User: A tyrosine on a helix marks one end of the binding site on this target, a plasmid stabilization system protein from Pseudomonadota.

The target sequence is: MPQVVLTEKATGDLNRLYEFLADKNPTAAINAIRAIKAALNELAVFPAQGRYFDDVYREWPVPFGSRGYLVLYRFEHDMVVIVSVRHQLEERYS

The starting 63-residue minibinder is: MSEEERALRQLREEAERLRRRGRRAFAVVRGNPEVERPLRIMGRVRRLRRPSGRVYYIVEYEN

This is the structural model for those sequences.
């Protein structure tokens, strides 16, 4: 099972997503991080099943609420490198 | 070898030691104290200070 590595950008994204929820709904903020953790664990088991984003990176969805999040990562050797995490708002009109 | 490559190697070695003991971990490249709160929701944060003065994290957790 490959080692999951979080980049500086990905950890900044986690904090941004957490803080967005924390003021209005601290429980939702905690649960959002727990949902992302669970998705990273699942992703580590099936790293080649993420949808291709481009030649190098893949996307993995995180179910949470009505929209959830997207994890951008690459899988090389025995390492899964998480490069960003974002809310799915940007995909509303696809 | 760059400092970041050396740090990543150390993080992978620590995570492998944990895995051999039945523990799981995420490795975090370049820690920032402001991001520790969401990481602590994921697991126990261990800080790895490099000779450069930079801090990296390992987030340990149980299944």
């Amino acid at each position: 099972m490959p080692q999951v590595v979080l980049t500086e950008k990905a950890t900044g994204d986690l904090n941004r997503l957490y803080e967005f929820l924390a003021d209005k709904n601290p429980t939702a903020a905690i649960n959002a991080i727990r949902a992302i953790k669970a998705a990273l664990n699942e992703l580590a088991v099936f790293p080649a099943q993420g949808r291709y984003f481009d030649d190098v990176y893949r996307e993995w969805p995180v179910p949470f609420g009505s929209r959830g999040y997207l994890v951008l990562y690459r899988f090389e050797h025995d390492m899964v490198v998480i490069v960003s995490v974002r809310h799915q708002l940007e995909e509303r009109y696809s | 070898m760059s400092e970041e490559e050396r740090a990543l190697r150390q993080l992978r070695e620590e995570a492998e030691r944990l895995r051999r003991r039945g523990r799981r971990a995420f490795a975090v490249v370049r820690g920032n104290p402001e991001v520790e709160r969401p990481l602590r929701i994921m697991g126990r944060v261990r800080r790895l200070r490099r000779p450069s003065g930079r801090v990296y994290y390992i987030v340990e957790y149980e299944n």

How do they fit together?

Reply: All structures and outcomes here come from a structure prediction model, with no binding measurements behind them. That tyrosine, target Tyr18, meets the binder's second helix, which also covers target Leu14 and Ile33. The binder's first strand pairs with the target's backbone at Val4 and Leu6, and its third strand reaches target Lys37 and Asn41. Each variant is made from the best design so far, the template, and compared with it.

User: Does the binder with Ala27→Ile and Arg30→Lys improve on the start?

Reply: Yes, predicted binding improves. On the first strand, Ile27 keeps alanine's backbone hydrogen bonds to target Val4 and Leu6 and adds contact with Gln3 and Val5. In the following loop, Lys30 forms a salt bridge with target Glu8, which arginine only grazed. Either the fuller packing or the charge pair could be responsible, and both substitutions enter the template.

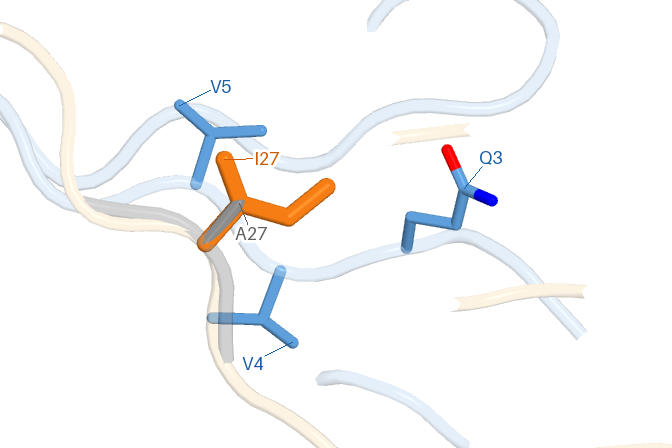
Ala27→Ile beside target Gln3, Val4 and Val5, with the old side chain gray, the new one orange and target residues blue. Only one of the repeated predictions is pictured each time, with dashes for its possible hydrogen bonds; the text counts only contacts that most of the models share.

User: Tell me whether Ile27→Tyr with Met42→Glu improves affinity.

Reply: No, predicted affinity drops sharply. The variant cannot be placed reliably, so its contacts are unknown. In the template, Met42 on the second helix rests against target Ile33 and Lys37. A charge in that largely nonpolar spot may be costly, as may a ring at binder position 27.

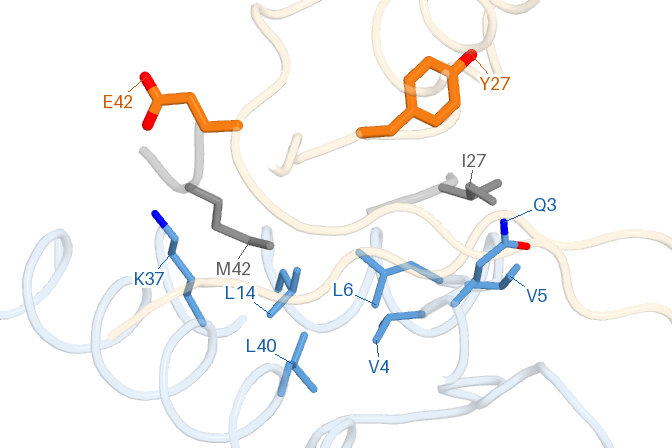
Ile27→Tyr and Met42→Glu laid onto the earlier pose, near target Val5, Leu14 and Lys37.

User: Tag the Arg37→Ser variant as better, worse or a tie.

Reply: Far worse, by prediction. Arg37, on the binder's second helix, lies against target Tyr18, which serine hardly reaches. The ring probably benefits from a long, positively charged neighbor. Binder Arg12 also loses its hydrogen bonds to target Gln3.

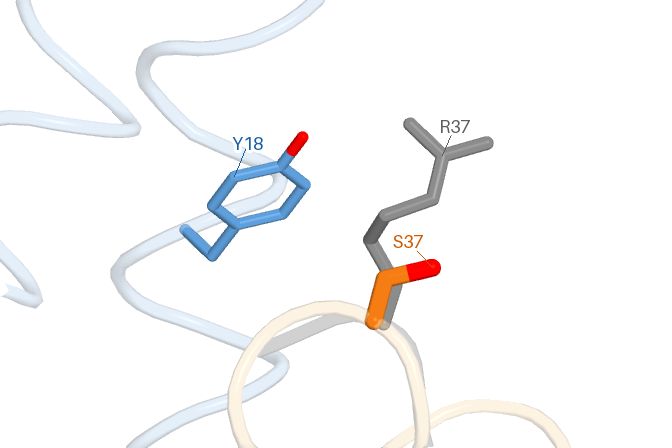
Arg37→Ser beside target Tyr18.

User: Compared with the template, does the version with Pro38→Ala and Arg54→Thr bind better?

Reply: Yes, modelled binding improves. Pro38, on the second helix, touches target Leu14, Asn15 and Ile33; alanine meets Tyr18 instead, and binder Met42 now reaches target Leu14. A small residue suited to helices may let this segment settle. Position 54, on the third strand, has no lasting target contact either way, though it could contribute indirectly. Both substitutions are kept.

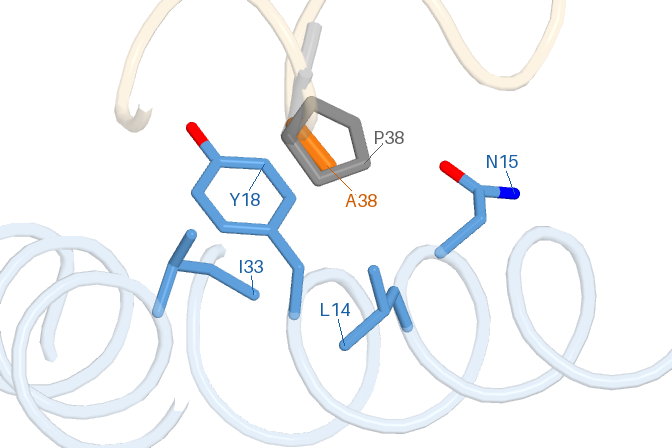
Pro38→Ala among target Leu14, Asn15, Tyr18 and Ile33.

User: Does Ile27→Val raise the affinity?

Reply: No, computed affinity drops. Valine preserves the strand pairing and the contact with target Val5 but, one carbon smaller, gives up Gln3. That may explain the decline, along with binder Ala38 shifting from target Tyr18 to Ile33.

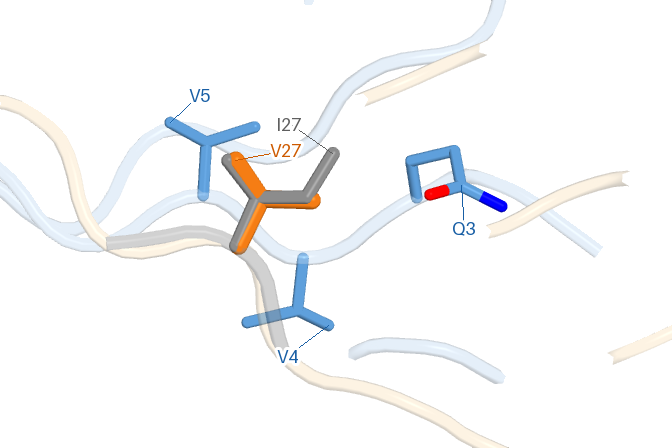
Ile27→Val opposite target Gln3, Val4 and Val5.

User: Better, worse or a tie for Ala38→Phe with Tyr61→Arg?

Reply: Much worse in the prediction. Phe38 touches target Thr11, Leu14 and Asn15 as well as Tyr18, but binder Met42 loses target Leu14. On the third strand, Arg61 retains a hydrogen bond to target Asn41 without tyrosine's packing against Lys37 and Asn41. Crowding at 38, the missing ring at 61, or both could be the cause.

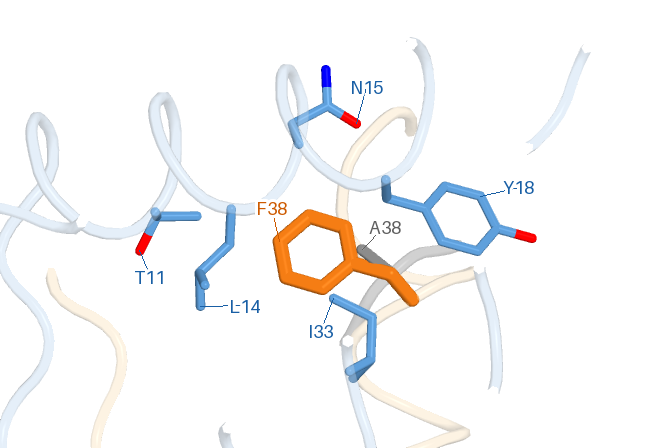
Ala38→Phe among target Thr11, Leu14, Asn15, Tyr18 and Ile33.

User: Is binding improved over the template by Ile27→Leu with Val28→Ile?

Reply: No, predicted binding is on a par. Leu27 makes the same contacts as isoleucine, and its strand neighbor Ile28 adds target Leu6 to valine's contact with Thr11. Similar aliphatic side chains seem tolerated here, and the template stays unchanged.

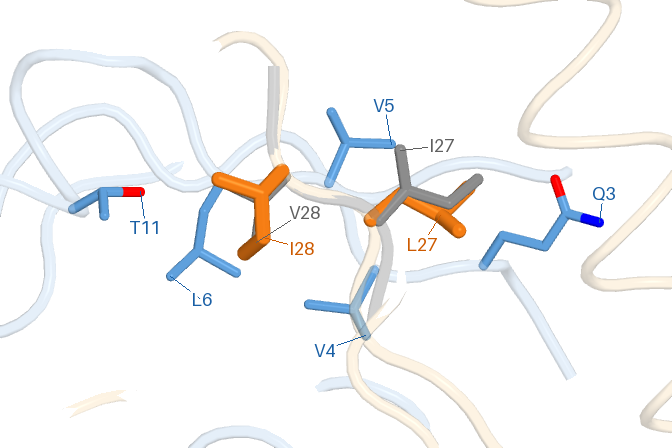
Ile27→Leu and Val28→Ile along target Gln3 to Leu6, with Thr11.

User: Tell me whether Ile27→Tyr alone improves affinity.

Reply: No, expected affinity falls steeply. Tyrosine keeps the backbone bonds and still touches target Gln3 and Val5, so its own contacts do not explain this. Farther off, binder Met42 loses target Leu14 and binder Ala38 trades target Tyr18 for Ile33, suggesting that the ring disturbs how the binder sits.

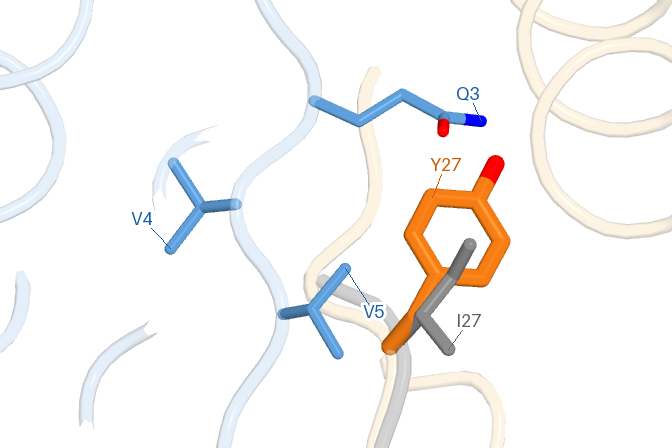
Ile27→Tyr opposite target Gln3, Val4 and Val5.

User: Which tag fits Ala25→Leu: better, worse or tie?

Reply: Worse, by a large predicted margin. Ala25, on the first strand, makes a backbone hydrogen bond to target Gln3. Leucine loses it and only brushes target Val4. The bigger side chain may keep this end of the strand from lying close.

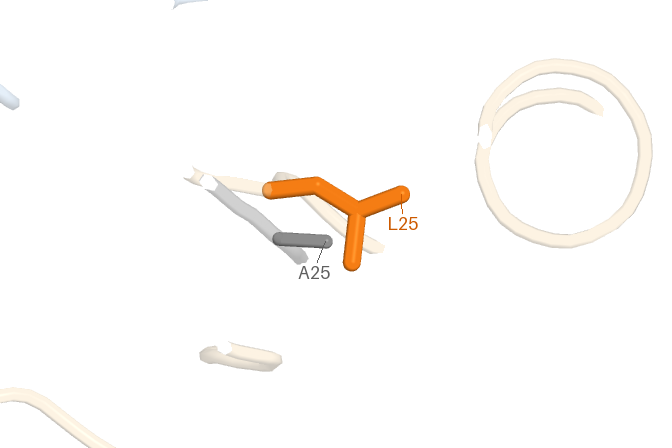
Ala25→Leu, with no target residue near enough to be drawn.

User: Does the Tyr61→Asn version bind better than the template?

Reply: No, modelled binding declines greatly. Asparagine still hydrogen-bonds to target Asn41, but the ring's packing against Lys37 and Asn41 disappears, as it does with arginine. The hydrogen bond alone appears insufficient; a flat ring can also cover the nonpolar stem of the target's lysine.

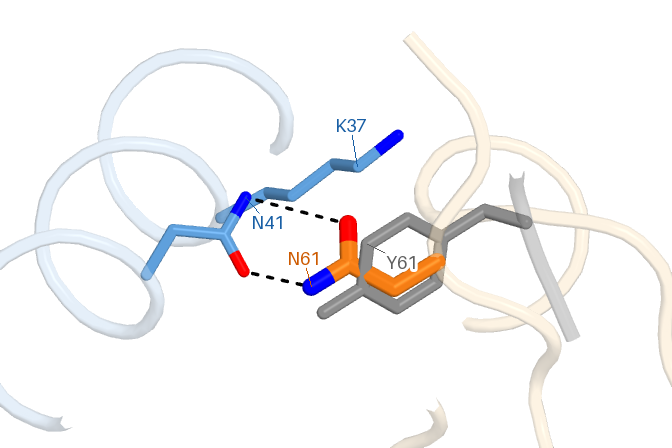
Tyr61→Asn beside target Lys37 and Asn41.

User: Does Phe26→Trp improve affinity?

Reply: No, predicted affinity drops heavily. From the first strand, Phe26 nestles among target Val4, Leu6, Lys37, Leu40 and Asn41. Tryptophan keeps all but Leu6. This largely hydrophobic pocket between the target's strand and helix probably fits the smaller ring more closely.

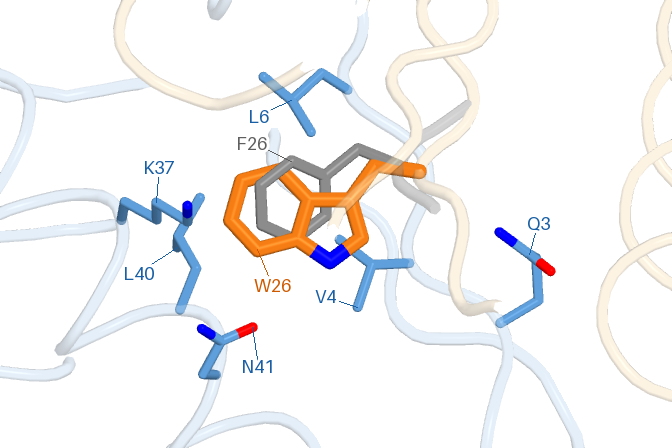
Phe26→Trp among target Val4, Leu6, Lys37, Leu40 and Asn41.

User: Tag the variant carrying Ala15→Thr and Met42→Leu.

Reply: Far worse, as computed. On the first helix, Thr15 gains a hydrogen bond to target Gln3, which alanine scarcely touches. Leu42 holds target Ile33 and Lys37 but misses Leu14, which the longer, flexible methionine reaches. The lost reach is a plausible cause, though the two substitutions cannot be separated.

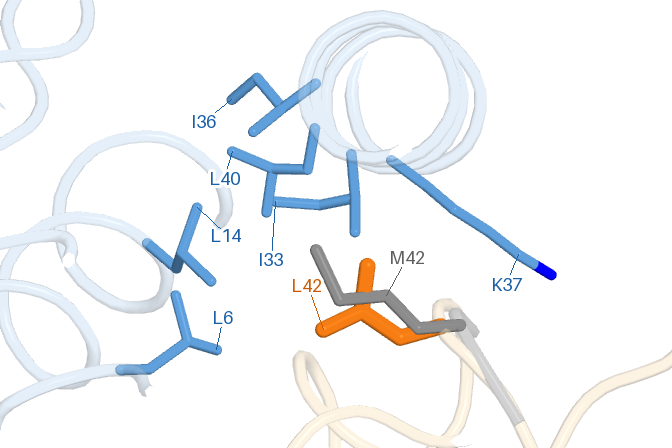
Met42→Leu near target Leu14, Ile33 and Lys37.

User: Against the template, do Val28→Gly and Glu34→Thr improve binding?

Reply: No, predicted binding declines severely. Val28 sits against target Thr11, whereas glycine makes only glancing contact and tends to destabilize strands. Binder loop position 34 just skims target Asn15 before and after, so glycine is the likelier cause, although it is not tested alone.

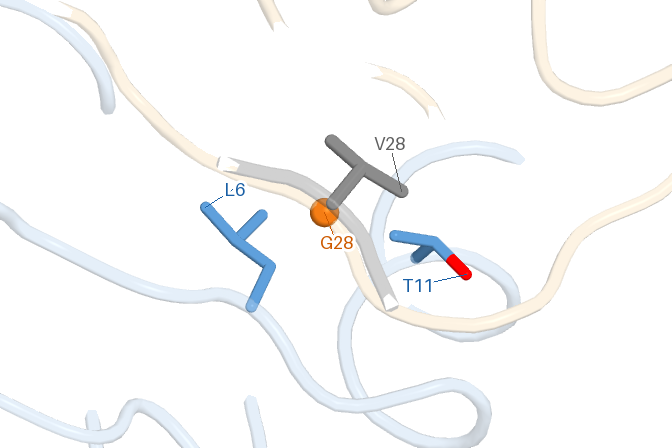
Val28→Gly beside target Leu6 and Thr11.

User: Tell me whether Val35→Tyr improves affinity.

Reply: Yes, predicted affinity improves. Valine in this loop touches target Thr11 and Asn15; tyrosine extends the contact to Glu8 and Gly12. Glycine leaves an open patch on a helix, where a ring can plausibly lie flat. Target Glu8 also gains a backbone hydrogen bond with binder Val29 and a hydrogen bond with binder Asn32. Tyr35 joins the template.

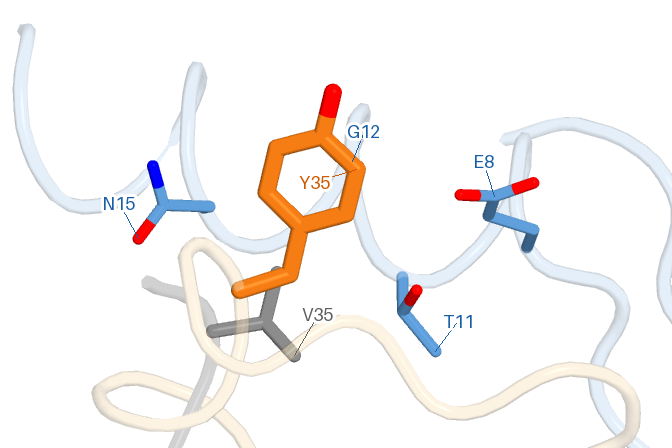
Val35→Tyr against target Glu8, Thr11, Gly12 and Asn15.

User: Is Tyr35→Leu better, worse or a tie?

Reply: Much worse, according to the model. Leucine retains only target Thr11, losing Glu8, Gly12 and Asn15, and binder Asn32 lets go of target Glu8. This patch seems to need tyrosine's breadth more than simple hydrophobicity.

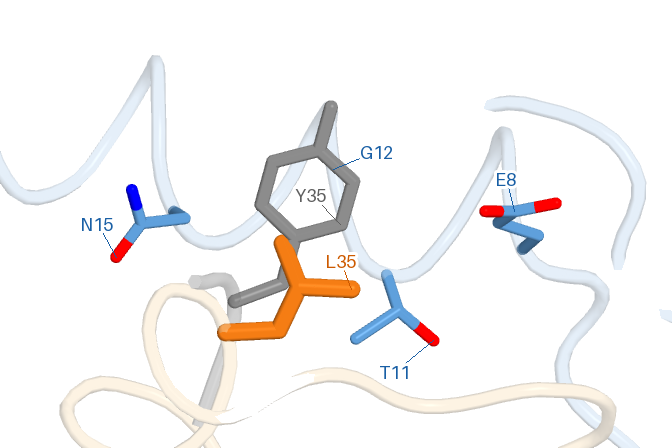
Tyr35→Leu near target Glu8, Thr11, Gly12 and Asn15.

User: Does the version with Ile27→Val and Leu48→Ile bind better than the template?

Reply: No, computed binding is about level. Val27 now keeps both target Gln3 and Val5, which may be why it does no evident harm this time. Position 48, on the second strand, makes no persistent target contact with either residue. The difference from the earlier valine variant could stem from binder Tyr35 or Ile48. Neither substitution is kept.

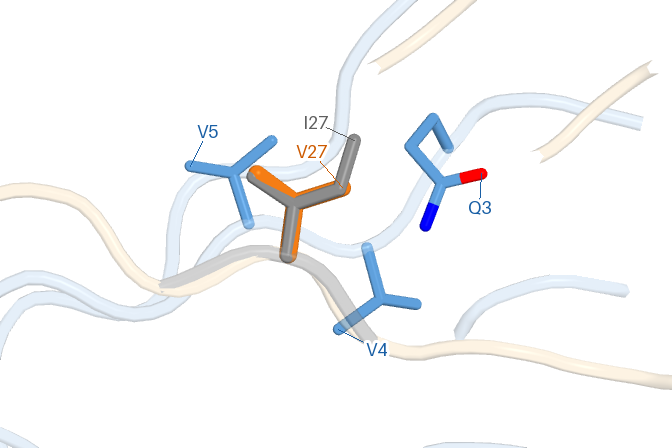
Ile27→Val alongside target Gln3, Val4 and Val5.

User: Does Asn32→Asp with Ala38→Val increase affinity?

Reply: No, expected affinity drops. In the loop, Asp32 loses asparagine's hydrogen bond to target Glu8, plausibly because like charges repel, and binder Tyr35 loses that glutamate too. Val38 adds target Asn15 and Tyr18 to alanine's current contacts with Leu14 and Ile33, but whether this helps or crowds the helix is unresolved.

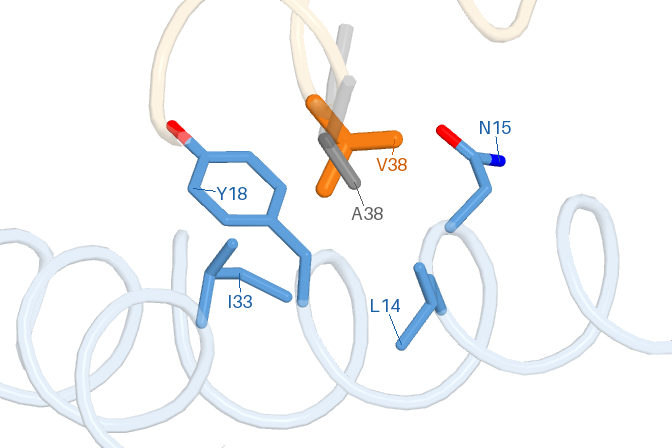
Ala38→Val among target Leu14, Asn15, Tyr18 and Ile33.

User: Which design comes out best overall?

Reply: The one carrying Ala27→Ile, Arg30→Lys, Val35→Tyr, Pro38→Ala and Arg54→Thr. It is predicted to bind far better than the start, with a confidently modelled interface.

Its sequence is: MSEEERALRQLREEAERLRRRGRRAFIVVKGNPEYERALRIMGRVRRLRRPSGTVYYIVEYEN

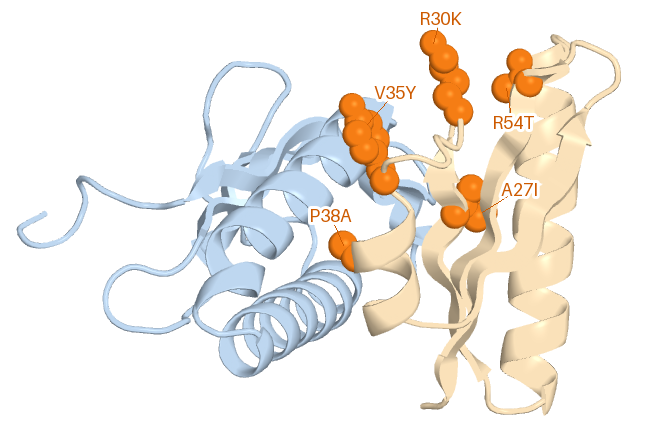
The whole final complex, with the target pale blue, the binder pale orange and side chains that differ from the start as orange spheres.

User: What does this target want from a binder?

Reply: The predictions favor a binder strand paired with the target's backbone at Val4, Leu6 and Glu8. It carries a small Ala25, Phe26 in the hydrophobic pocket, and medium aliphatic side chains at 27 and 28. In the binder's loop, they favor Tyr35 over target Gly12, with Lys30 and Asn32 offering a positive charge and a hydrogen bond to target Glu8. On the second helix, they favor Arg37 against target Tyr18, a small Ala38, and Met42 reaching target Leu14. Binder Tyr61 supplies a ring against target Lys37 and Asn41.

They disfavor extra bulk at binder positions 25 and 26, tyrosine at 27, serine at 37, and losing the ring at 35 or 61. Glycine at 28, acids at 32 or 42, leucine at 42 and larger residues at 38 also look unfavorable, though that evidence comes only from paired substitutions.